Q: The target is a DUF493 domain-containing protein from Desulfovibrionaceae: MDESINKFKRVLEEHHEWPCEYTFKFIVPSKSLDELKSLLEGIAHSEKDSKTGKYTSVTATVTADCSDFILNFYQKAATIEGLISL

The starting binder is this nanobody: QVQLQESGGGLVQPGGSLRLSCAASGFTSMFISLSWVRQAPGEGREWVSGILNIGGYTDYADSVKGRFTIARDNVKNTLYLLMDSLKSDDTAVYYCAKDNDVTLRPTDGEIDSWGQGTQVTVSS

In silico complex, binder last:
């Protein structure tokens, strides 16, 4: 496991009891929105387009059973071109 | 290379407000911690507040809780410290800082990058 991932995992464990409701926030180029929505299949989320339509802000709330679920989700999202995790 | 540049300091009356900004760039890791650290004249450095770039996690020193708010604009790559109800004890140089430990409350030894600082002076 990557050193920075282990450090972030520690923060997650310090701030949450499990299971918890966790909110993901992403900004994604509109061209990559479908890829993000595939990752969010079955997860309730909201979308807000930028004023120019170039970017979409996405907020998704899940019940996370453990910190590894959250870490794995961030790692998968990071493979999407141009995505910013918030 | 990590670059941190503070602004927004100044002279303010007790009870007043200021907003500090830190332009922050050059990060290569997805998981980082950013902090405000202050140093009053003749004193050591005091950690003030910290935020992670992902997840919205924040923390504050007891001396500033309820008065200061840390925030980040990830699109603009800017860190903010919103200071309300300022007291003379808040007079200090305020530094923007980054650490490698992804820790909300880093020690000085954990901080790997510092800005140049911005002066905040609270006096009547």
């Amino acid at each position: 496991m990557d050193e920075s991932i282990n450090k972030f995992k520690r923060v997650l464990e310090e701030h949450h009891e499990w299971p918890c409701e966790y909110t993901f926030k992403f900004i994604v180029p509109s061209k990559s929105l479908d890829e993000l929505k595939s990752l969010l299949e079955g997860i309730a989320h909201s979308e807000k387009d930028s004023k120019t339509g170039k970017y979409t802000s996405v907020t998704a709330t899940v019940t996370a059973d453990c910190s590894d679920f959250i870490l794995n989700f961030y790692q998968k999202a990071a493979t999407i071109e141009g995505l910013i995790s918030l | 290379q990590v670059q941190l540049q503070e602004s927004g300091g100044g002279l303010v009356q007790p009870g007043g407000s200021l907003r500090l900004s830190c332009a922050a760039s050059g990060f290569t890791s997805m998981f980082i911690s950013l902090s405000w650290v202050r140093q009053a004249p003749g004193e050591g450095r005091e950690w003030v507040s910290g935020i992670l770039n992902i997840g919205g996690y924040t923390d504050y020193a007891d001396s500033v809780k309820g008065r200061f708010t840390i925030a980040r604009d990830n699109v603009k790559n800017t860190l903010y410290l919103l200071m309300d109800s300022l007291k003379s004890d808040d007079t200090a140089v305020y530094y923007c800082a980054k650490d490698n430990d992804v820790t909300l409350r880093p020690t000085d030894g954990e901080i790997d990058s510092w800005g140049q600082g911005t002066q905040v002076t609270v006096s009547s």

How does it sit on the target?

A: All the structures and outcomes here are computational predictions, untested by experiment. Numbering runs sequentially along each chain, not by an antibody scheme.

The binder covers a helix face centered on target F8. From CDR1, F31 lies against target S4, I5 and F8. From CDR2, L52 meets target F8 and V11, I54 reaches F8, Y74, S85 and L86, and Y57 stretches from F8 to H16. Binder G55 makes a backbone hydrogen bond with target L86, which framework N74 also touches. From CDR3, D101 forms a salt bridge with target K7, and V102 rests on K7 and F8.

Q: What happens with the binder swaps N53E and Y57V?

A: The modelled interaction gets weaker, so the parent sequence, meaning the best design so far, stays. Y57 covers target F8, V11, L12 and H15 and hydrogen-bonds to H16, while N53 only grazes S85 and L86. The variant cannot be placed reliably. Losing the ring is a plausible cause, but the swaps aren't separated.

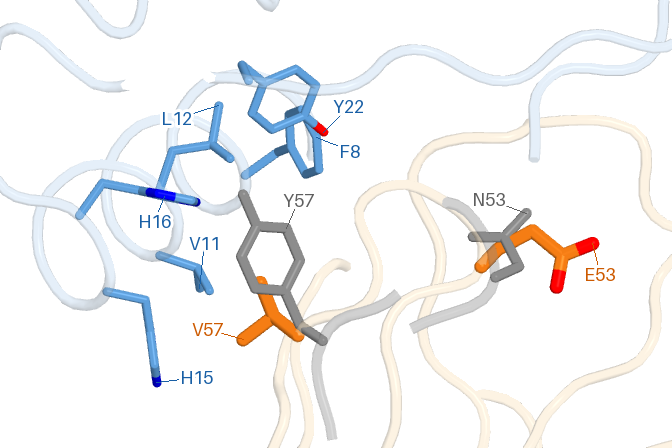
Y57V and N53E near target F8, V11, H15 and H16, with old side chains gray, new ones orange and target residues blue. Dashes in these pictures mark polar contacts in a single prediction; the description keeps to bonds found in a majority of the models.

Q: What about L52E?

A: The calculation strongly disfavors it. Leucine sits against target F8 and V11, and with glutamate no dependable binding arrangement emerges. Burying a charge against those nonpolar side chains is probably costly.

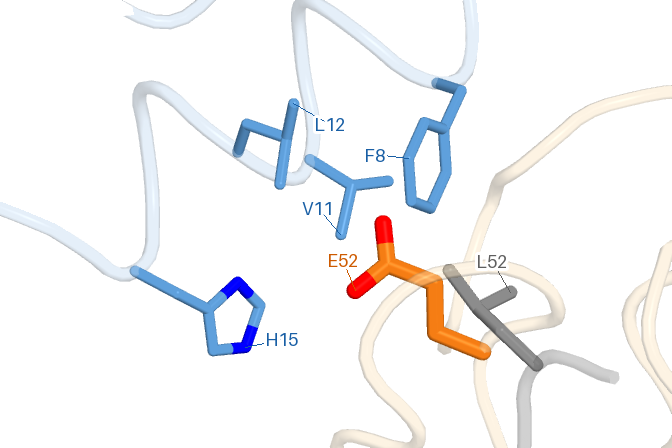
L52E, laid onto the earlier design's pose, near target F8 and V11.

Q: And F31W with N53L?

A: The modelled interaction gets stronger, and this variant becomes the parent sequence. W31 keeps target I5 and F8 but leaves S4, which binder V102 picks up. L53 skims target S85 and L86 as asparagine does, and binder I54 loses target L86. Added nonpolar surface may help, though neither swap can be credited alone.

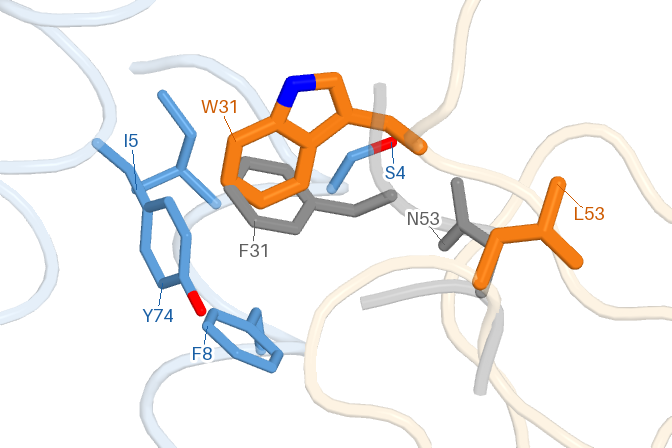
F31W and N53L with target S4, I5, F8 and Y74.

Q: How do W31M, I54V and V102P fare together?

A: They are favored by the calculation, and all three enter the parent sequence. M31 keeps target F8 but gives up I5. The smaller V54 retains target F8, Y74 and S85 and adds L86. P102 meets target S4, K7 and F8 just as valine does, so any contribution from it may lie in stiffening CDR3.

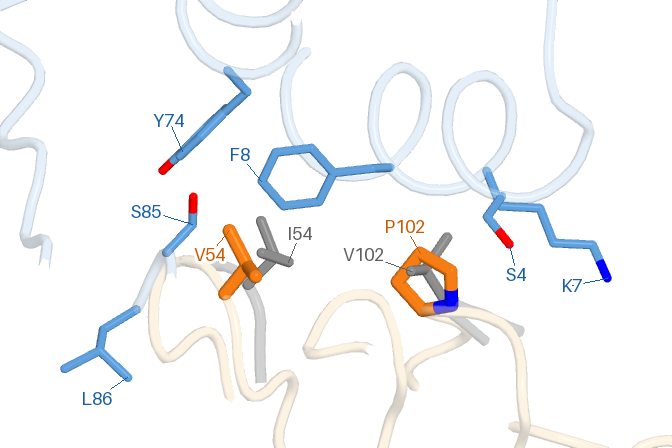
V102P and I54V with target K7, F8, Y74 and L86.

Q: What do N100D, D101L and L104N do?

A: They weaken the modelled interaction and are dropped. D101 has a salt bridge to target K7 and a hydrogen bond to S4. Leucine touches both, plus E3, but its side chain can form neither bond. Binder position 100 still grazes target S4, while 104 loses its faint contact with H15. The lost polar bonds could matter, but so could the other swaps.

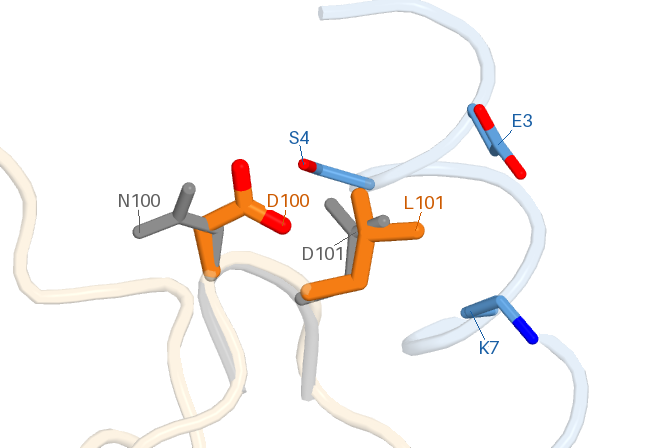
D101L and N100D beside target E3, S4 and K7.

Q: What comes of P106A?

A: It is disfavored by the calculation. Neither residue touches the target steadily, and binder M30 gains target S85, so the contacts don't explain the result. Proline may help shape the loop.

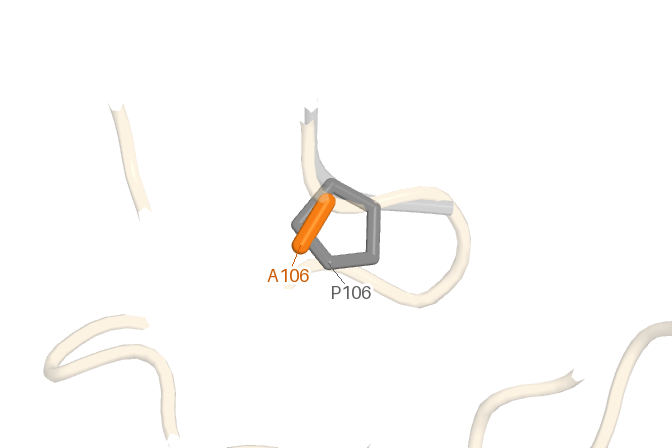
P106A, with no target residue close enough to be drawn.

Q: And P102V, returning to the starting residue?

A: The modelled interaction gets much weaker. Valine keeps target K7 and F8 but loses S4, which binder M31 now touches. This single swap shows that P102 matters in this parent sequence, perhaps because its ring restricts the backbone and holds CDR3 against the helix.

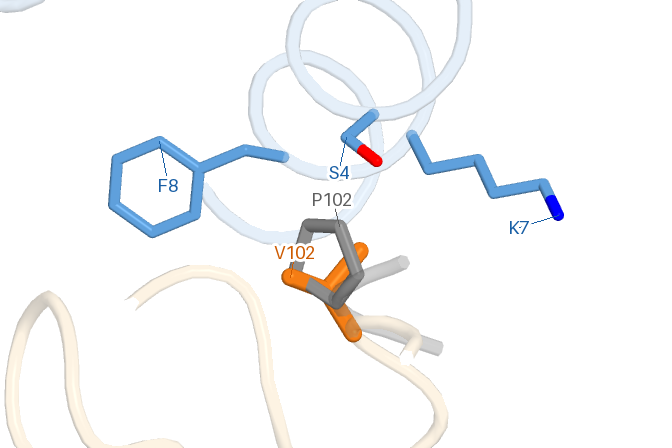
P102V beside target S4, K7 and F8.

Q: What about the reversal V54I?

A: The modelled interaction is about unchanged, and the parent sequence keeps valine. Isoleucine holds target F8, Y74 and S85 but not L86, while binder M31 gains target S4 and I5. Either branched nonpolar residue seems acceptable here.

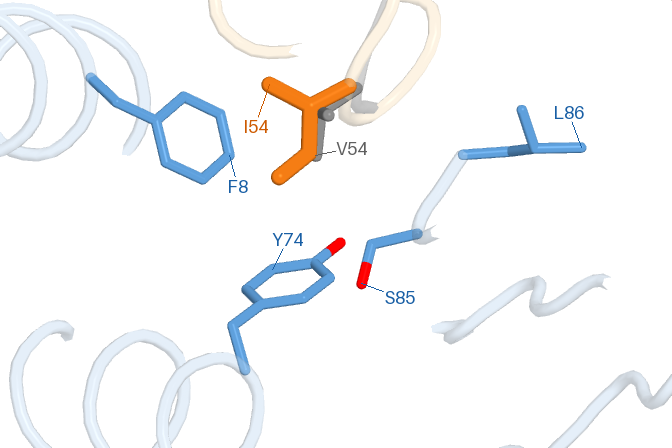
V54I among target F8, Y74, S85 and L86.

Q: How does a variant with L52V and V54S do?

A: It is heavily disfavored by the calculation. In the parent sequence both residues touch target F8, with L52 also reaching V11 and V54 reaching Y74, S85 and L86. The variant's placement is uncertain. Shortening one side chain and making the other polar probably erodes the hydrophobic center of the interface.

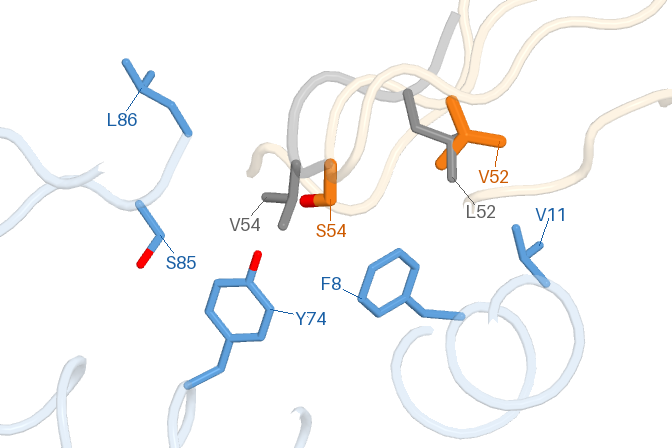
V54S and L52V with target F8, V11, Y74 and L86.

Q: What does L53I do?

A: It strengthens the modelled interaction and joins the parent sequence. Both isomers only brush target L86, so the contacts offer no explanation. Isoleucine branches closer to the backbone, which might steady CDR2 between binder L52 and V54.

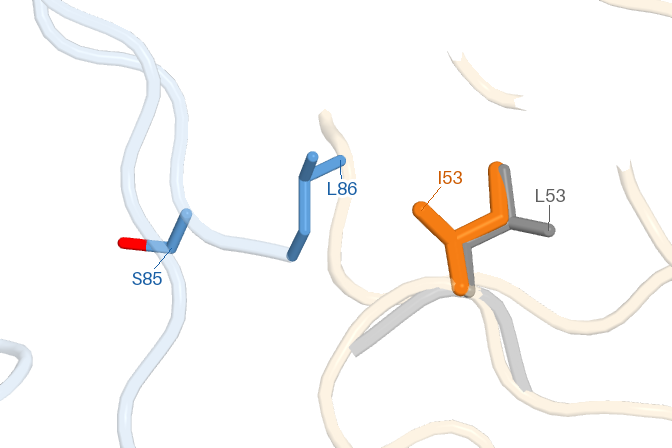
L53I near target S85 and L86.

Q: And M31W with E110W?

A: The calculation strongly disfavors the pair. W31 spreads over target S4, I5 and F8, where methionine meets only F8. W110 loses glutamate's faint contact with target K7. Binder M30 also leaves target I84, and binder D101 is no longer near target E3. Broader contact at 31 is no guarantee of improvement, but an earlier favored variant carries W31, and the blame cannot be assigned.

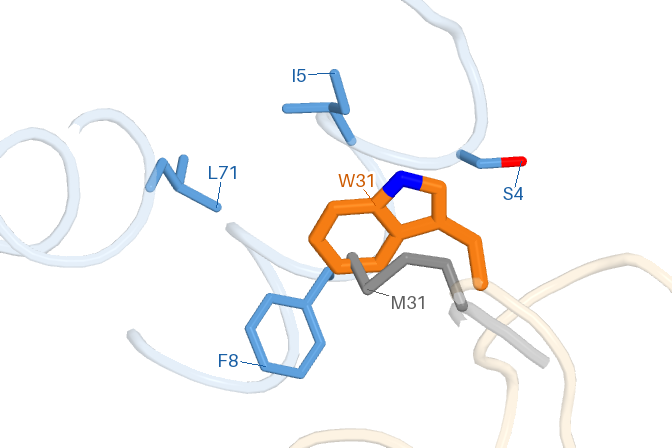
M31W with target S4, I5, F8 and L71.

Q: What happens with M31Y, D101K and T103E?

A: The modelled interaction weakens sharply. K101 touches target E3 but gives up aspartate's bonds to S4 and K7. E103 forms its own salt bridge with target K7, which threonine only grazes. Y31 adds target S4 and I5, and binder M30 shifts from target I84 to Y74 and S85. The relocated salt bridge apparently cannot offset the combined changes.

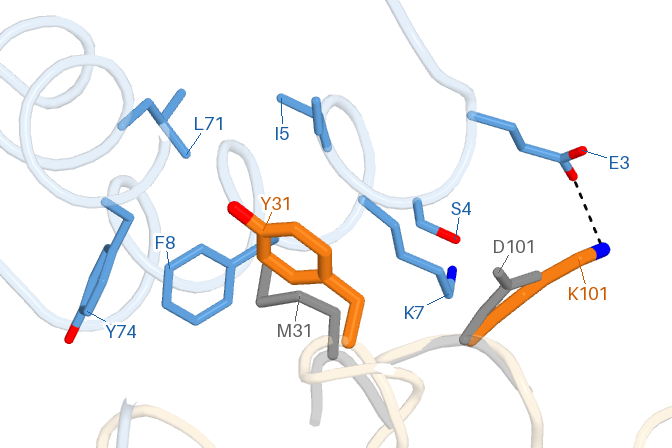
D101K and M31Y with target E3, S4, K7 and F8.

Q: What about G55K?

A: It is strongly disfavored by the calculation. Glycine lightly touches target Y22, Y74 and L86. Lysine lies against target Y22 and hydrogen-bonds to the T23 backbone, and binder E110 gains a salt bridge with target K7. These gains don't explain the outcome. The CDR2 turn may need backbone angles that glycine adopts most easily.

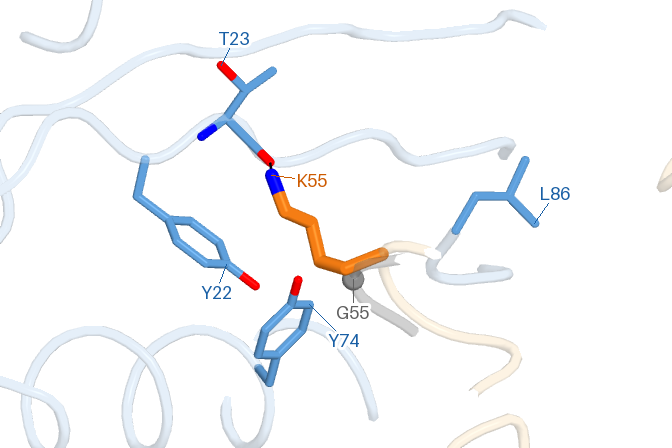
G55K near target Y22, T23, Y74 and L86.

Q: How do M31K, I53W and T103V fare?

A: The modelled interaction becomes far weaker. In the parent sequence M31 rests on target F8, while I53 and T103 skim target L86 and K7 respectively. The variant has no trustworthy placement. A charge beside F8 or extra bulk within CDR2 could each be responsible.

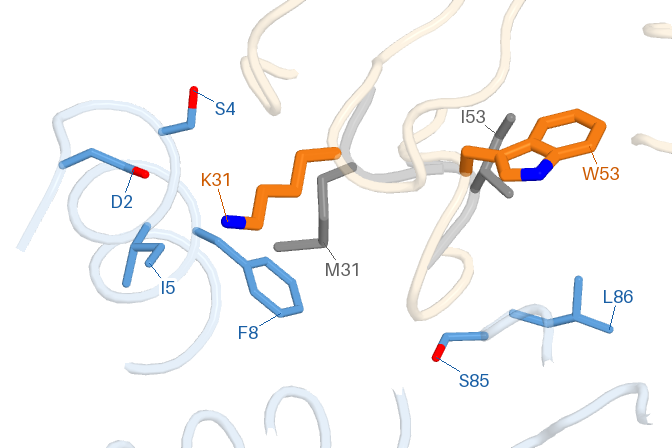
M31K and I53W with target I5, F8, S85 and L86.

Q: And V54I together with P102V?

A: The calculation disfavors this by a wide margin. I54 loses target S85, and V102 keeps proline's partners, but binder M31 and L52 both come away from target F8, with M31 moving to S4. The earlier single swaps point to the loss of proline as the likelier cause.

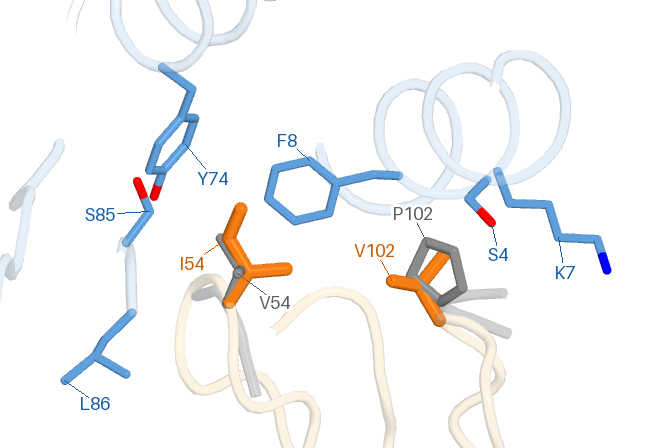
V54I and P102V with target S4, K7, F8 and S85.

Q: What comes of D99S and T103I?

A: The modelled interaction stays roughly level, and the parent sequence is unchanged. Neither residue at 99 has a lasting target contact. I103 sits more fully against target K7 than threonine does, and binder D101 is no longer near the like-charged target E3, without evident benefit.

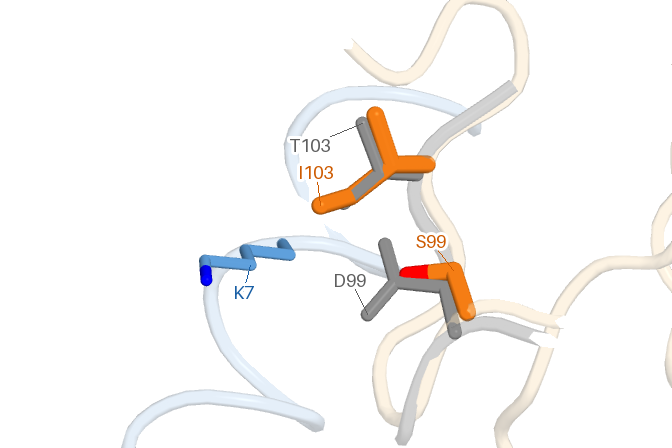
T103I and D99S with target K7.

Q: What does L104N do alone?

A: It makes the modelled interaction much weaker. Both residues only brush target V11 and H15, and binder D101 again sits away from target E3, so the contacts don't account for it. Leucine may support the shape of CDR3 or shelter the edge of the nonpolar patch. This also cautions against blaming D101L alone in the earlier variant containing L104N.

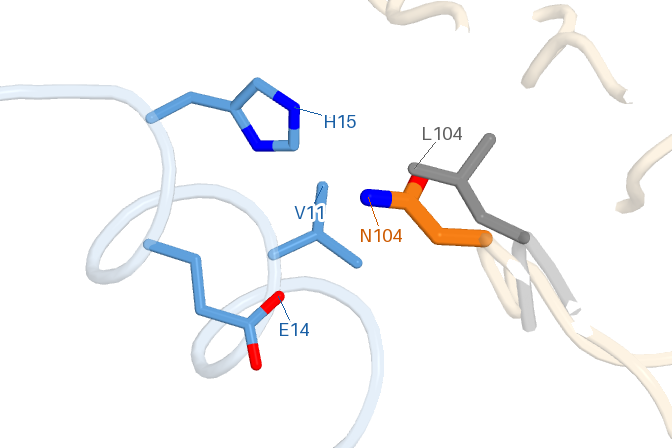
L104N near target V11, E14 and H15.

Q: What about Y57R?

A: The calculation heavily disfavors it. Tyrosine lies across target F8, V11, L12 and H15 and hydrogen-bonds to H16, whereas the arginine variant cannot be positioned with confidence. Arginine is long and can donate hydrogen bonds, but its charged end probably substitutes poorly for an aromatic ring here.

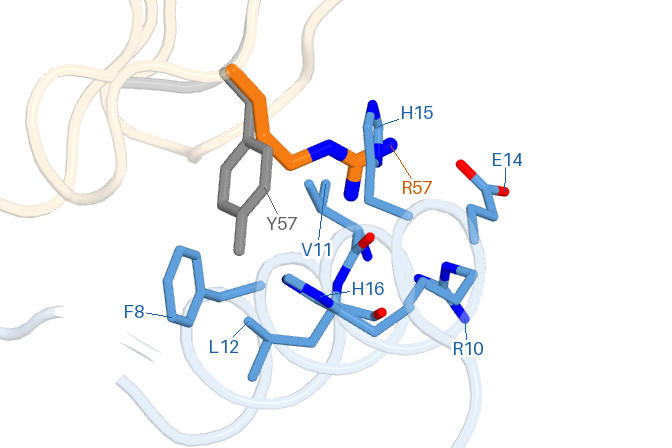
Y57R, laid onto the earlier design's pose, near target F8, V11, H15 and H16.

Q: And V54A, Y57M and L104F?

A: The modelled interaction is far weaker. The variant finds no reliable placement, so its contacts are unknown. Alanine offers less surface than V54 to target F8 and Y74, methionine lacks the ring and hydroxyl of Y57, and phenylalanine adds bulk where L104 skims target V11 and H15. Any of these might contribute.

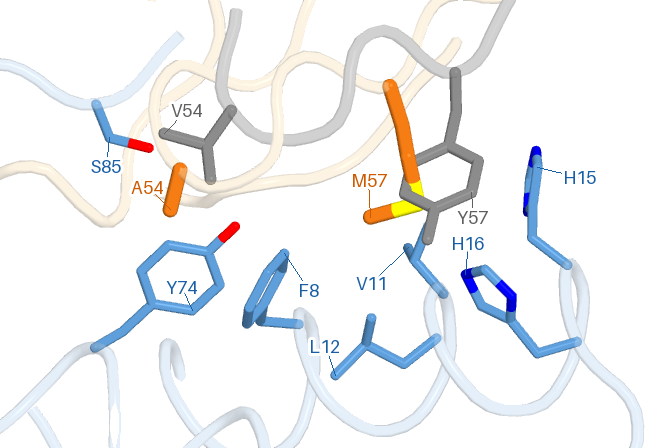
Y57M and V54A with target F8, V11, H16 and Y74.

Q: Which design comes out best overall?

A: The one carrying F31M, N53I, I54V and V102P relative to the start. The calculation favors it strongly over the starting design and predicts its interface with confidence.

Its sequence is: QVQLQESGGGLVQPGGSLRLSCAASGFTSMMISLSWVRQAPGEGREWVSGILIVGGYTDYADSVKGRFTIARDNVKNTLYLLMDSLKSDDTAVYYCAKDNDPTLRPTDGEIDSWGQGTQVTVSS

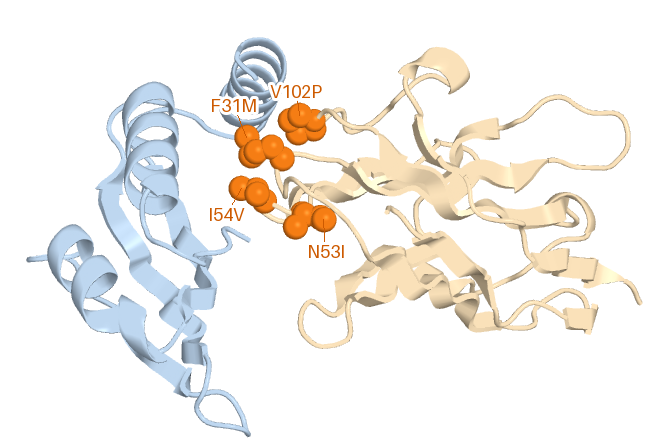
The whole final complex, with the target pale blue, the binder pale orange and side chains that differ from the start as orange spheres.

Q: What does this target want from a binder?

A: The predictions favor a nonpolar cluster around target F8, built from binder M31, L52, V54, Y57 and P102. That means leucine at 52, valine or isoleucine at 54, proline at 102, and tyrosine at 57 to cover the helix and hydrogen-bond to target H16. Methionine at 31 and aspartate at 101, which bonds to target S4 and K7, belong to the preferred design, though no single swap isolates either. At the rim, binder M30 and N74 meet target I84 and L86.

The predictions also favor binder I53, G55, L104 and P106, which touch the target little or not at all and may shape the loops. They argue against the charged residues tried at 52, 55 and 57, against stripping nonpolar surface from CDR2, and against replacing the glycine at 55 or either CDR3 proline, even when the swap adds contacts.